The target was YabP, a sporulation protein from Eubacteriales. Its binding site had two parts: a set of strands and loops where acidic side chains lay among hydrophobic ones, and a short, largely hydrophobic helix near the end of the chain.

Target sequence: MMENTDNMKHCLTLDERKCLRISGVTAVDDYNDSEIHAVTVCGRLLIKGEKLNIETLDLSLGELVLGGAVSVLAYSDDVQTKSVFKRLFSQ

The binder was a mostly helical miniprotein of 90 residues.

Starting sequence: GPEEEAKAKLQELLKDYFRNLKKFKKAFTKYRKDRKSKKIIKELLRILKKFIKATDELLAFAKKNGFSVIGPEEEIQALEKLKKKLEALQ

Computed backbone of the complex, before any changes:
Amino acid sequence: MMENTDNMKHCLTLDERKCLRISGVTAVDDYNDSEIHAVTVCGRLLIKGEKLNIETLDLSLGELVLGGAVSVLAYSDDVQTKSVFKRLFSQ
Amino acid sequence: GPEEEAKAKLQELLKDYFRNLKKFKKAFTKYRKDRKSKKIIKELLRILKKFIKATDELLAFAKKNGFSVIGPEEEIQALEKLKKKLEALQ
């Protein structure tokens, strides 16, 4: 399921900059070895690093777990919670 | 082991899906700016067919192996509808 309810809590835990666990994730808009673009109930989250890999993705529970070497975590206050795919077709 | 192999395969399929999504986004944006171009429509259709295949492979693998992933059924249905529309314009 790509979308979740508005009642989800967003939290993140970063262990040793190597394991990032994120809740409240409603979509993932991009993924490669250096960047992951997540949409959360608290805004868009840009994750930068090296050798990034998604270890767990469960959008029904709003969970994203990734590994690699994390260097940047940046939020934007974009109120859009829908995936990039749905936004393209809404125009 | 088998669990690690399944996770590695999932990562491969996810990367392929997002690579194709990025190409589709670029091609669809061009199409929206010039909907009459036969060359743009042909290129979009080529990219769309690959994106549908990548999405189908990811969803089938996830279902078989118990992974919960992106790509809901509404998204794949919208892609198939667009494909039929573009084929009619050829």

All structures and outcomes here were computed, and none was measured in an assay. Each step modified the running best, initially the starting design.

Step 1 put asparagine in place of Lys22, which reached from the binder's first helix to form a salt bridge with target Asp30. After this substitution, the binder was predicted to bind much as before. The asparagine could not be placed reliably, but the result suggested that the salt bridge was dispensable. Lys22 stayed.

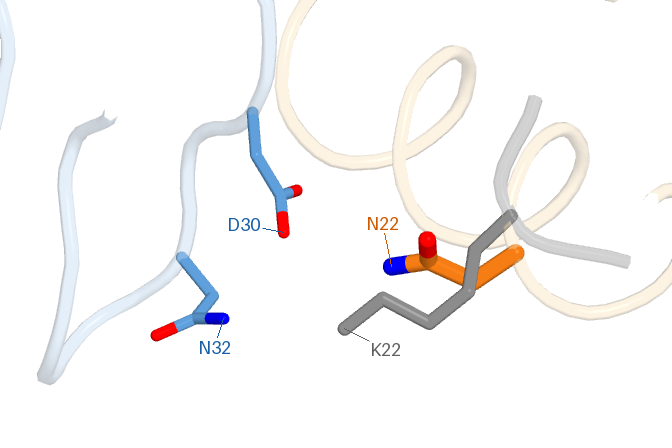
Asparagine (orange) in place of binder Lys22 (gray), with target Asp30 and Asn32 in blue. These views use one predicted model apiece and draw its polar contacts as dashes; the text counts only contacts that most of the models share.

Step 2 put serine in place of Lys15 and histidine in place of Phe18, both in the first helix. The lysine had touched target Tyr31 and paired with Asp33, while the phenylalanine lay across target Val28 through Tyr31. The binder bearing both was expected to engage the target less tightly than the running best, and was set aside. Its placement was uncertain. Losing a charge pair or making the ring more polar could each have been responsible.

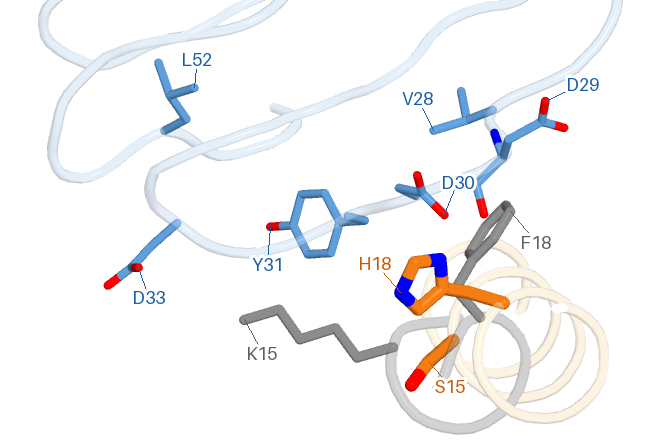
Serine and histidine in place of binder Lys15 and Phe18, with target Val28 through Tyr31 and Asp33.

Step 3 put lysine in place of Ser68, a residue of the binder's strand that hydrogen-bonded to target Asp58. The variant was predicted to bind the target better, and became the running best. Lys68 formed salt bridges with target Asp58 and Glu63, rested against Thr56, and made a backbone hydrogen bond with Leu57. A long, positive side chain probably suited this acidic patch and helped the strands pair.

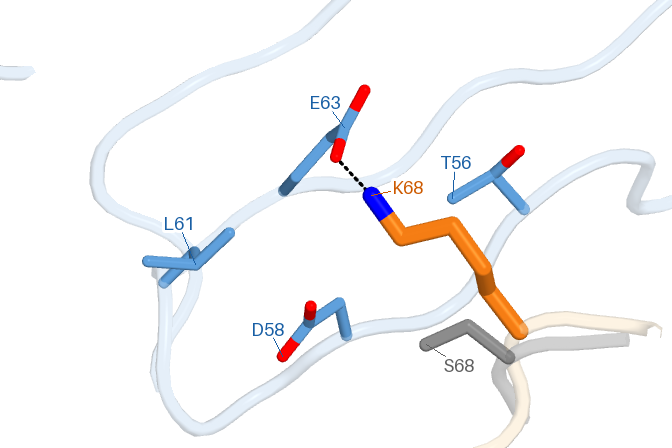
Lysine in place of binder Ser68, the old binder overlaid on the new pose, with target Thr56, Asp58 and Glu63.

Step 4 put glutamate in place of Lys15, the partner of target Tyr31 and Asp33. Against the target, this form performed worse than the running best in the prediction, so lysine remained. Glu15 still touched Tyr31, but the salt bridge was gone, and binder Phe18 lost contact with target Asp30. The reversal had likely turned attraction to Asp33 into repulsion.

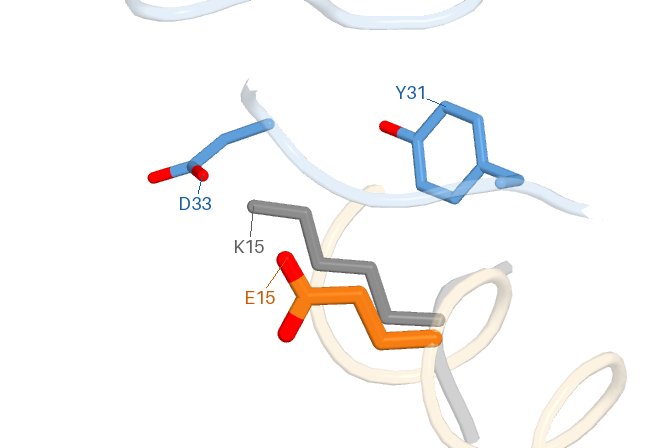
Glutamate in place of binder Lys15, with target Tyr31 and Asp33.

Step 5 put tryptophan in place of that same Lys15 and valine in place of Leu21, a first-helix residue that only grazed target Asp29 and Phe85. The variant lost predicted affinity and was dropped. No dependable structure emerged. Tryptophan could not supply the charge for target Asp33, a plausible cause, although the valine may have contributed.

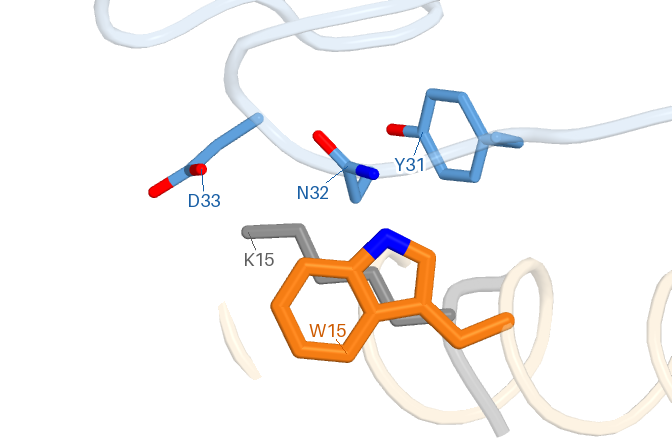
Tryptophan in place of binder Lys15, with target Tyr31, Asn32 and Asp33.

Step 6 put tyrosine in place of Leu82, which sat in the third helix against target Phe89. After the substitution, the binder was expected to bind about as before, and leucine was retained. Tyr82 found no consistent partner, suggesting that the leucine's contact had contributed little.

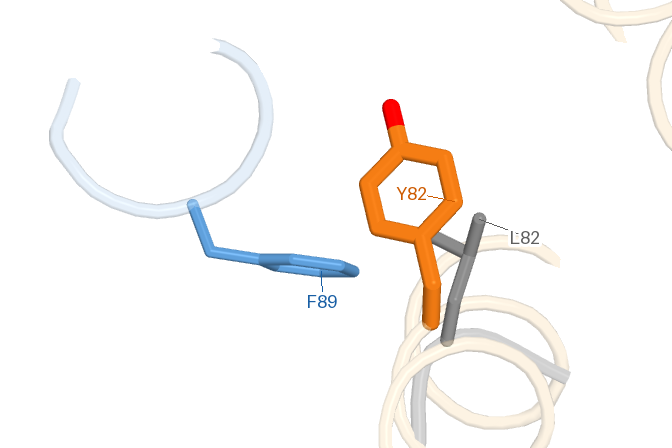
Tyrosine in place of binder Leu82, with target Phe89.

Step 7 put lysine in place of Leu14, a first-helix residue nestled against target Tyr31 and Ile54. The binder bearing Lys14 was predicted to engage the target far less tightly than the running best, and was discarded. Its contacts could not be assigned with confidence. Burying a charge between an aromatic ring and an aliphatic side chain would have stripped away its water without compensation, a likely source of the penalty.

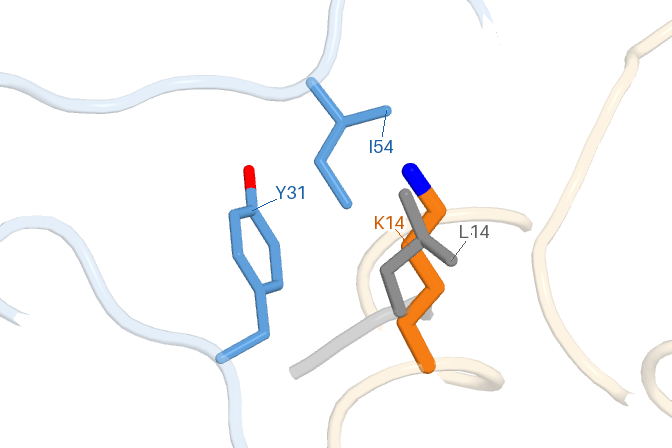
Lysine in place of binder Leu14, with target Tyr31 and Ile54.

Step 8 put arginine in place of Phe18, whose ring covered target Val28, Asp29, Asp30 and Tyr31. The variant was computed to bind the target far worse, and phenylalanine stayed. No reliable arrangement was found. Despite the nearby aspartates, this surface apparently needed a hydrophobic ring more than an opposite charge.

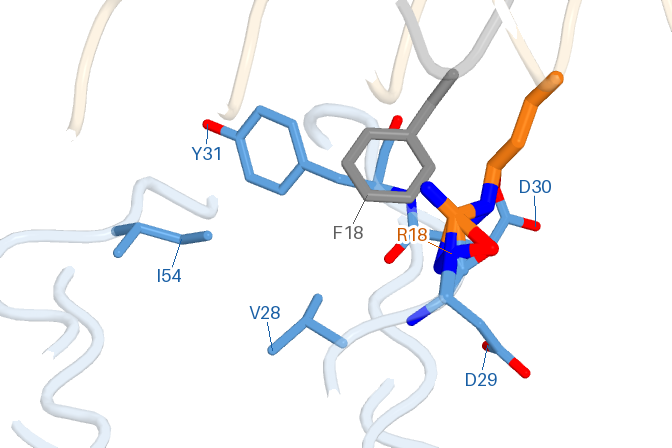
Arginine in place of binder Phe18, with target Val28 through Tyr31 and Ile54.

Step 9 put alanine in place of Lys25 in the first helix and tryptophan in place of Leu82 in the third. The old residues had touched target Val84 and Phe89, respectively. This form was predicted to perform better against the target than the running best, and both substitutions were carried forward. Ala25 and binder Phe24 now met target Leu88, while Trp82 kept the contact with Phe89. Less charge and more nonpolar surface plausibly suited the target's helix, but neither substitution could be credited alone.

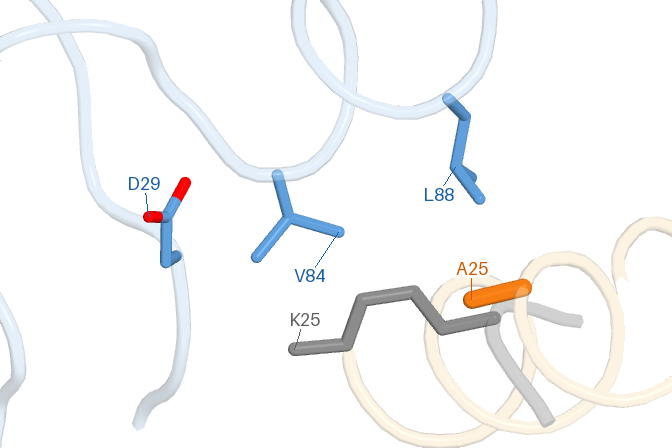
Alanine in place of binder Lys25, with target Asp29, Val84 and Leu88.

Step 10 put isoleucine in place of Gly71, a loop residue just beyond the binder's strand with no lasting target contact. The variant gained greatly in predicted affinity and became the running best. Yet Ile71 merely brushed target Ser60. Elsewhere, binder Leu21 reached target Val84, and binder Phe18 drew away from target Asp29 and Asp30. These contacts did not explain so large a gain; replacing flexible glycine may have steadied the loop.

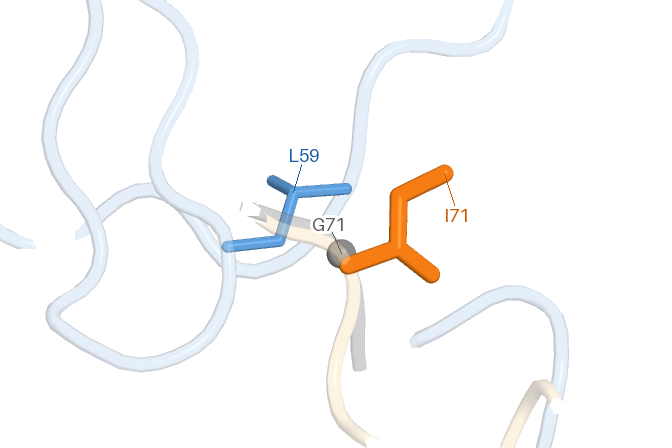
Isoleucine in place of binder Gly71, with target Leu59.

Step 11 put glutamate in place of Val69, a strand residue in slight contact with target Leu57, and proline in place of Glu75, which leaned on target Phe85 from the third helix. After these substitutions, the binder was expected to bind far more loosely, and neither was kept. The binder shifted: Glu69 made a backbone hydrogen bond with target Leu59 and touched Ser60, while Pro75 had no steady partner. Binder Lys68 lost its backbone bond to target Leu57 and its salt bridge to Asp58. Added negative charge near an acidic strand, or proline's constraint on the helix, could have disturbed the pairing.

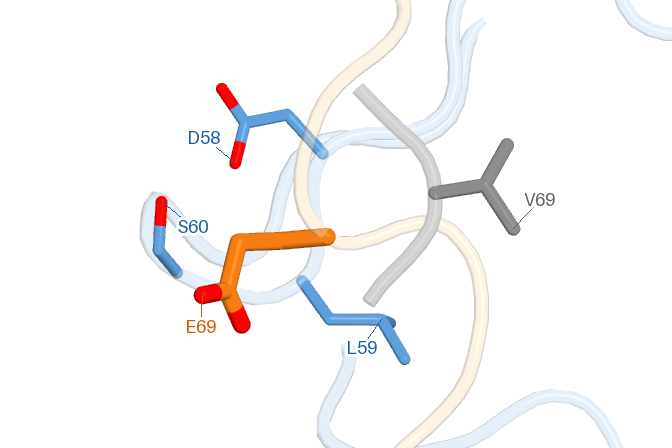
Glutamate in place of binder Val69, the old binder overlaid on the new pose, with target Asp58, Leu59 and Ser60.

Step 12 put aspartate in place of Leu14, the neighbor of target Tyr31 and Ile54. The binder bearing Asp14 was modelled as engaging the target far less tightly than the running best, so leucine stayed. The complex was too uncertain to interpret. With both positive and negative charges faring badly, the position appeared to require a hydrophobic side chain.

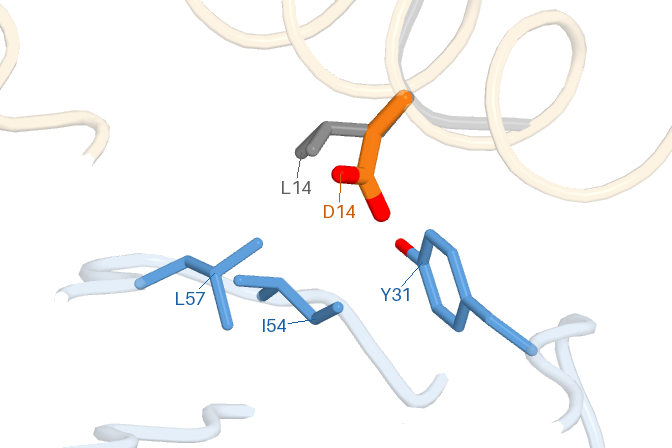
Aspartate in place of binder Leu14, the variant overlaid on the earlier pose, with target Tyr31, Ile54 and Leu57.

Step 13 put asparagine in place of both Gln11 and Ile70. From the first helix, Gln11 had touched target Asn53 and hydrogen-bonded to Tyr31 and the backbone of Ile54. In the strand, Ile70 had lain against target Asp58 and paired its backbone with Leu57 and Leu59. The variant was predicted to bind the target far worse and was set aside. Asn11 preserved the glutamine's contacts. Asn70 gained a hydrogen bond to Asp58 but lost the one to Leu59, and binder Lys68 lost its salt bridge to Asp58. Weakened strand pairing seemed the likelier cause, though the substitutions were not tested separately.

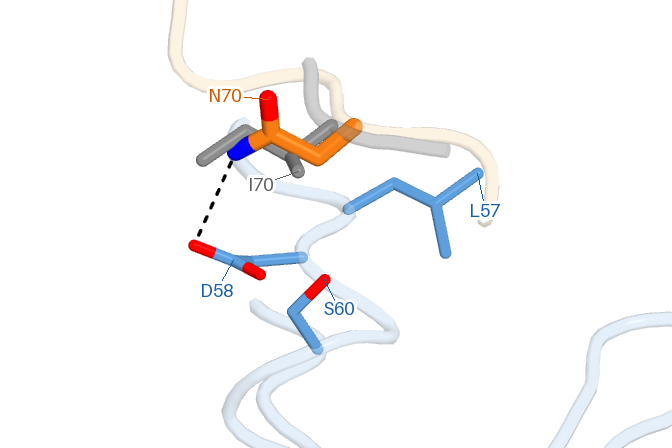
Asparagine in place of binder Ile70, with target Leu57, Asp58 and Ser60.

Step 14 put leucine in place of Phe28, which met target Leu88 and Phe89 from the first helix. Against the target, this form was computed to perform on a par with the running best, which remained unchanged. Leu28 touched target Arg87 instead, and binder Thr29 and Arg32 hydrogen-bonded to that residue, while other contacts with target Leu88 and Phe89 disappeared. The gains and losses may have balanced.

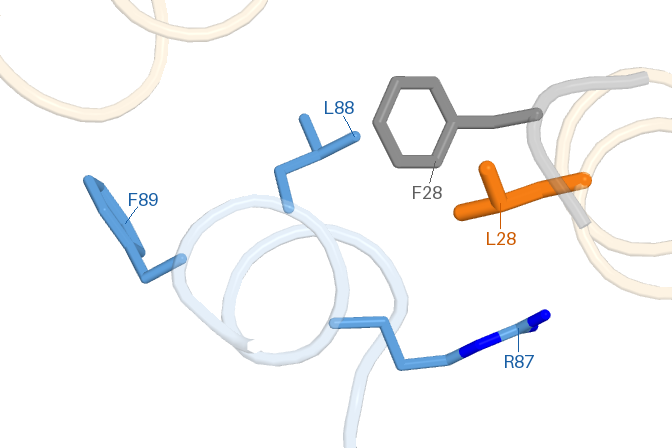
Leucine in place of binder Phe28, with target Arg87, Leu88 and Phe89.

Step 15 put glutamate in place of Arg32 and phenylalanine in place of Ile71. The arginine, in the first helix, had touched target Gln91 and hydrogen-bonded to its backbone; the loop isoleucine had skimmed target Ser60. The variant gained predicted affinity and became the running best. Glu32 formed a salt bridge with target Arg87, Phe71 settled against target Leu57 and Leu59, and binder Phe18 recovered its contacts with target Asp29 and Asp30. The charge pair, the added hydrophobic packing, or both could have accounted for the gain.

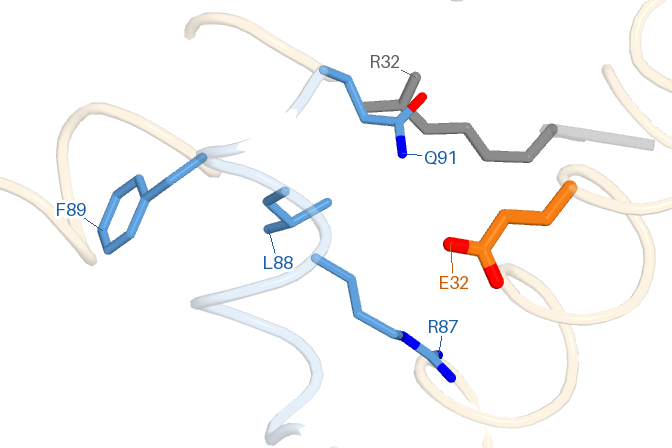
Glutamate in place of binder Arg32, with target Arg87, Leu88, Phe89 and Gln91.

Step 16 put arginine in place of Ile70, still paired with the target's strand, and leucine in place of Trp82, which by then touched target Leu88 and Gln91 and hydrogen-bonded to the Leu88 backbone. After these substitutions, the binder was predicted to bind much as before, and neither was adopted. Leu82 touched only Leu88. Arg70 kept the backbone bonds to target Leu57 and Leu59 and took over the salt bridge to Asp58 from binder Lys68. Intact pairing perhaps mattered more here than a hydrophobic side chain.

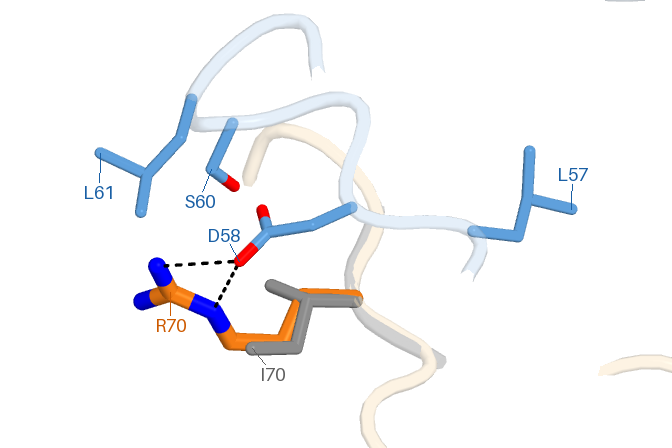
Arginine in place of binder Ile70, with target Leu57, Asp58, Ser60 and Leu61.

Step 17 put glutamate in place of Phe18 and alanine in place of Glu75. The ring had spanned target Val28 through Tyr31, Ile54 and Leu57, while Glu75 had rested on target Phe85 and Phe89. The binder bearing both was expected to engage the target far less tightly than the running best, and was discarded. No trustworthy structure resulted. A negative charge among hydrophobic and acidic neighbors was probably costly, consistent with the other replacements of Phe18, though the alanine's share was unknown.

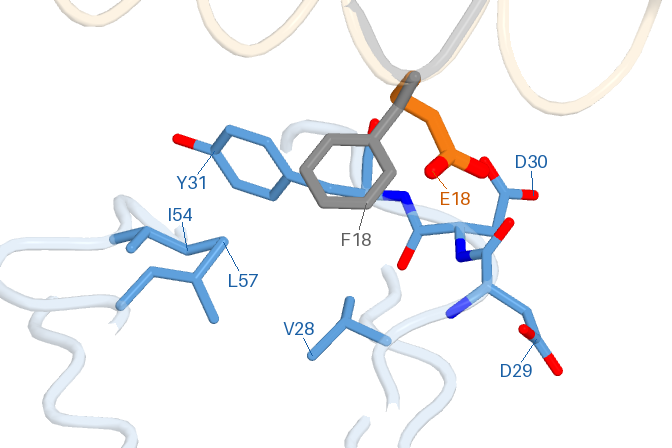
Glutamate in place of binder Phe18, the variant overlaid on the earlier pose, with target Val28 through Tyr31, Ile54 and Leu57.

The best design overall came from step 15 and was predicted to bind far better than the start. It carried Ala25, Glu32, Lys68, Phe71 and Trp82.

Final sequence: GPEEEAKAKLQELLKDYFRNLKKFAKAFTKYEKDRKSKKIIKELLRILKKFIKATDELLAFAKKNGFKVIFPEEEIQALEKWKKKLEALQ

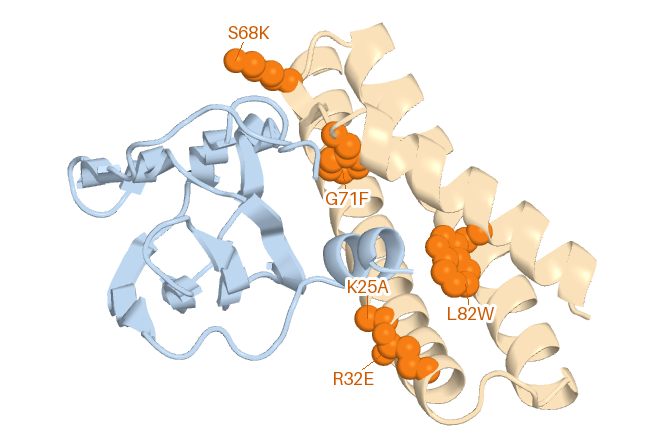
The final complex, with the target pale blue, the binder pale orange, and side chains that differ from the start as orange spheres.

Against this target, the predictions favored a hydrophobic anchor of leucine at binder position 14 and phenylalanine at 18, set against target Tyr31 and Ile54, with a positive side chain at binder position 15 facing target Asp33. They also favored a binder strand paired with target Leu57 and Leu59, with lysine at binder position 68 for target Asp58 and Glu63, and a bulky hydrophobic residue at binder position 71. The target's helix was best matched by nonpolar side chains and a glutamate facing its Arg87, although that evidence came from paired substitutions, and binder positions 28 and 82 tolerated change. The predictions disfavored charge at binder positions 14 and 18, loss of the positive charge at 15, and combinations that disturbed the strand pairing.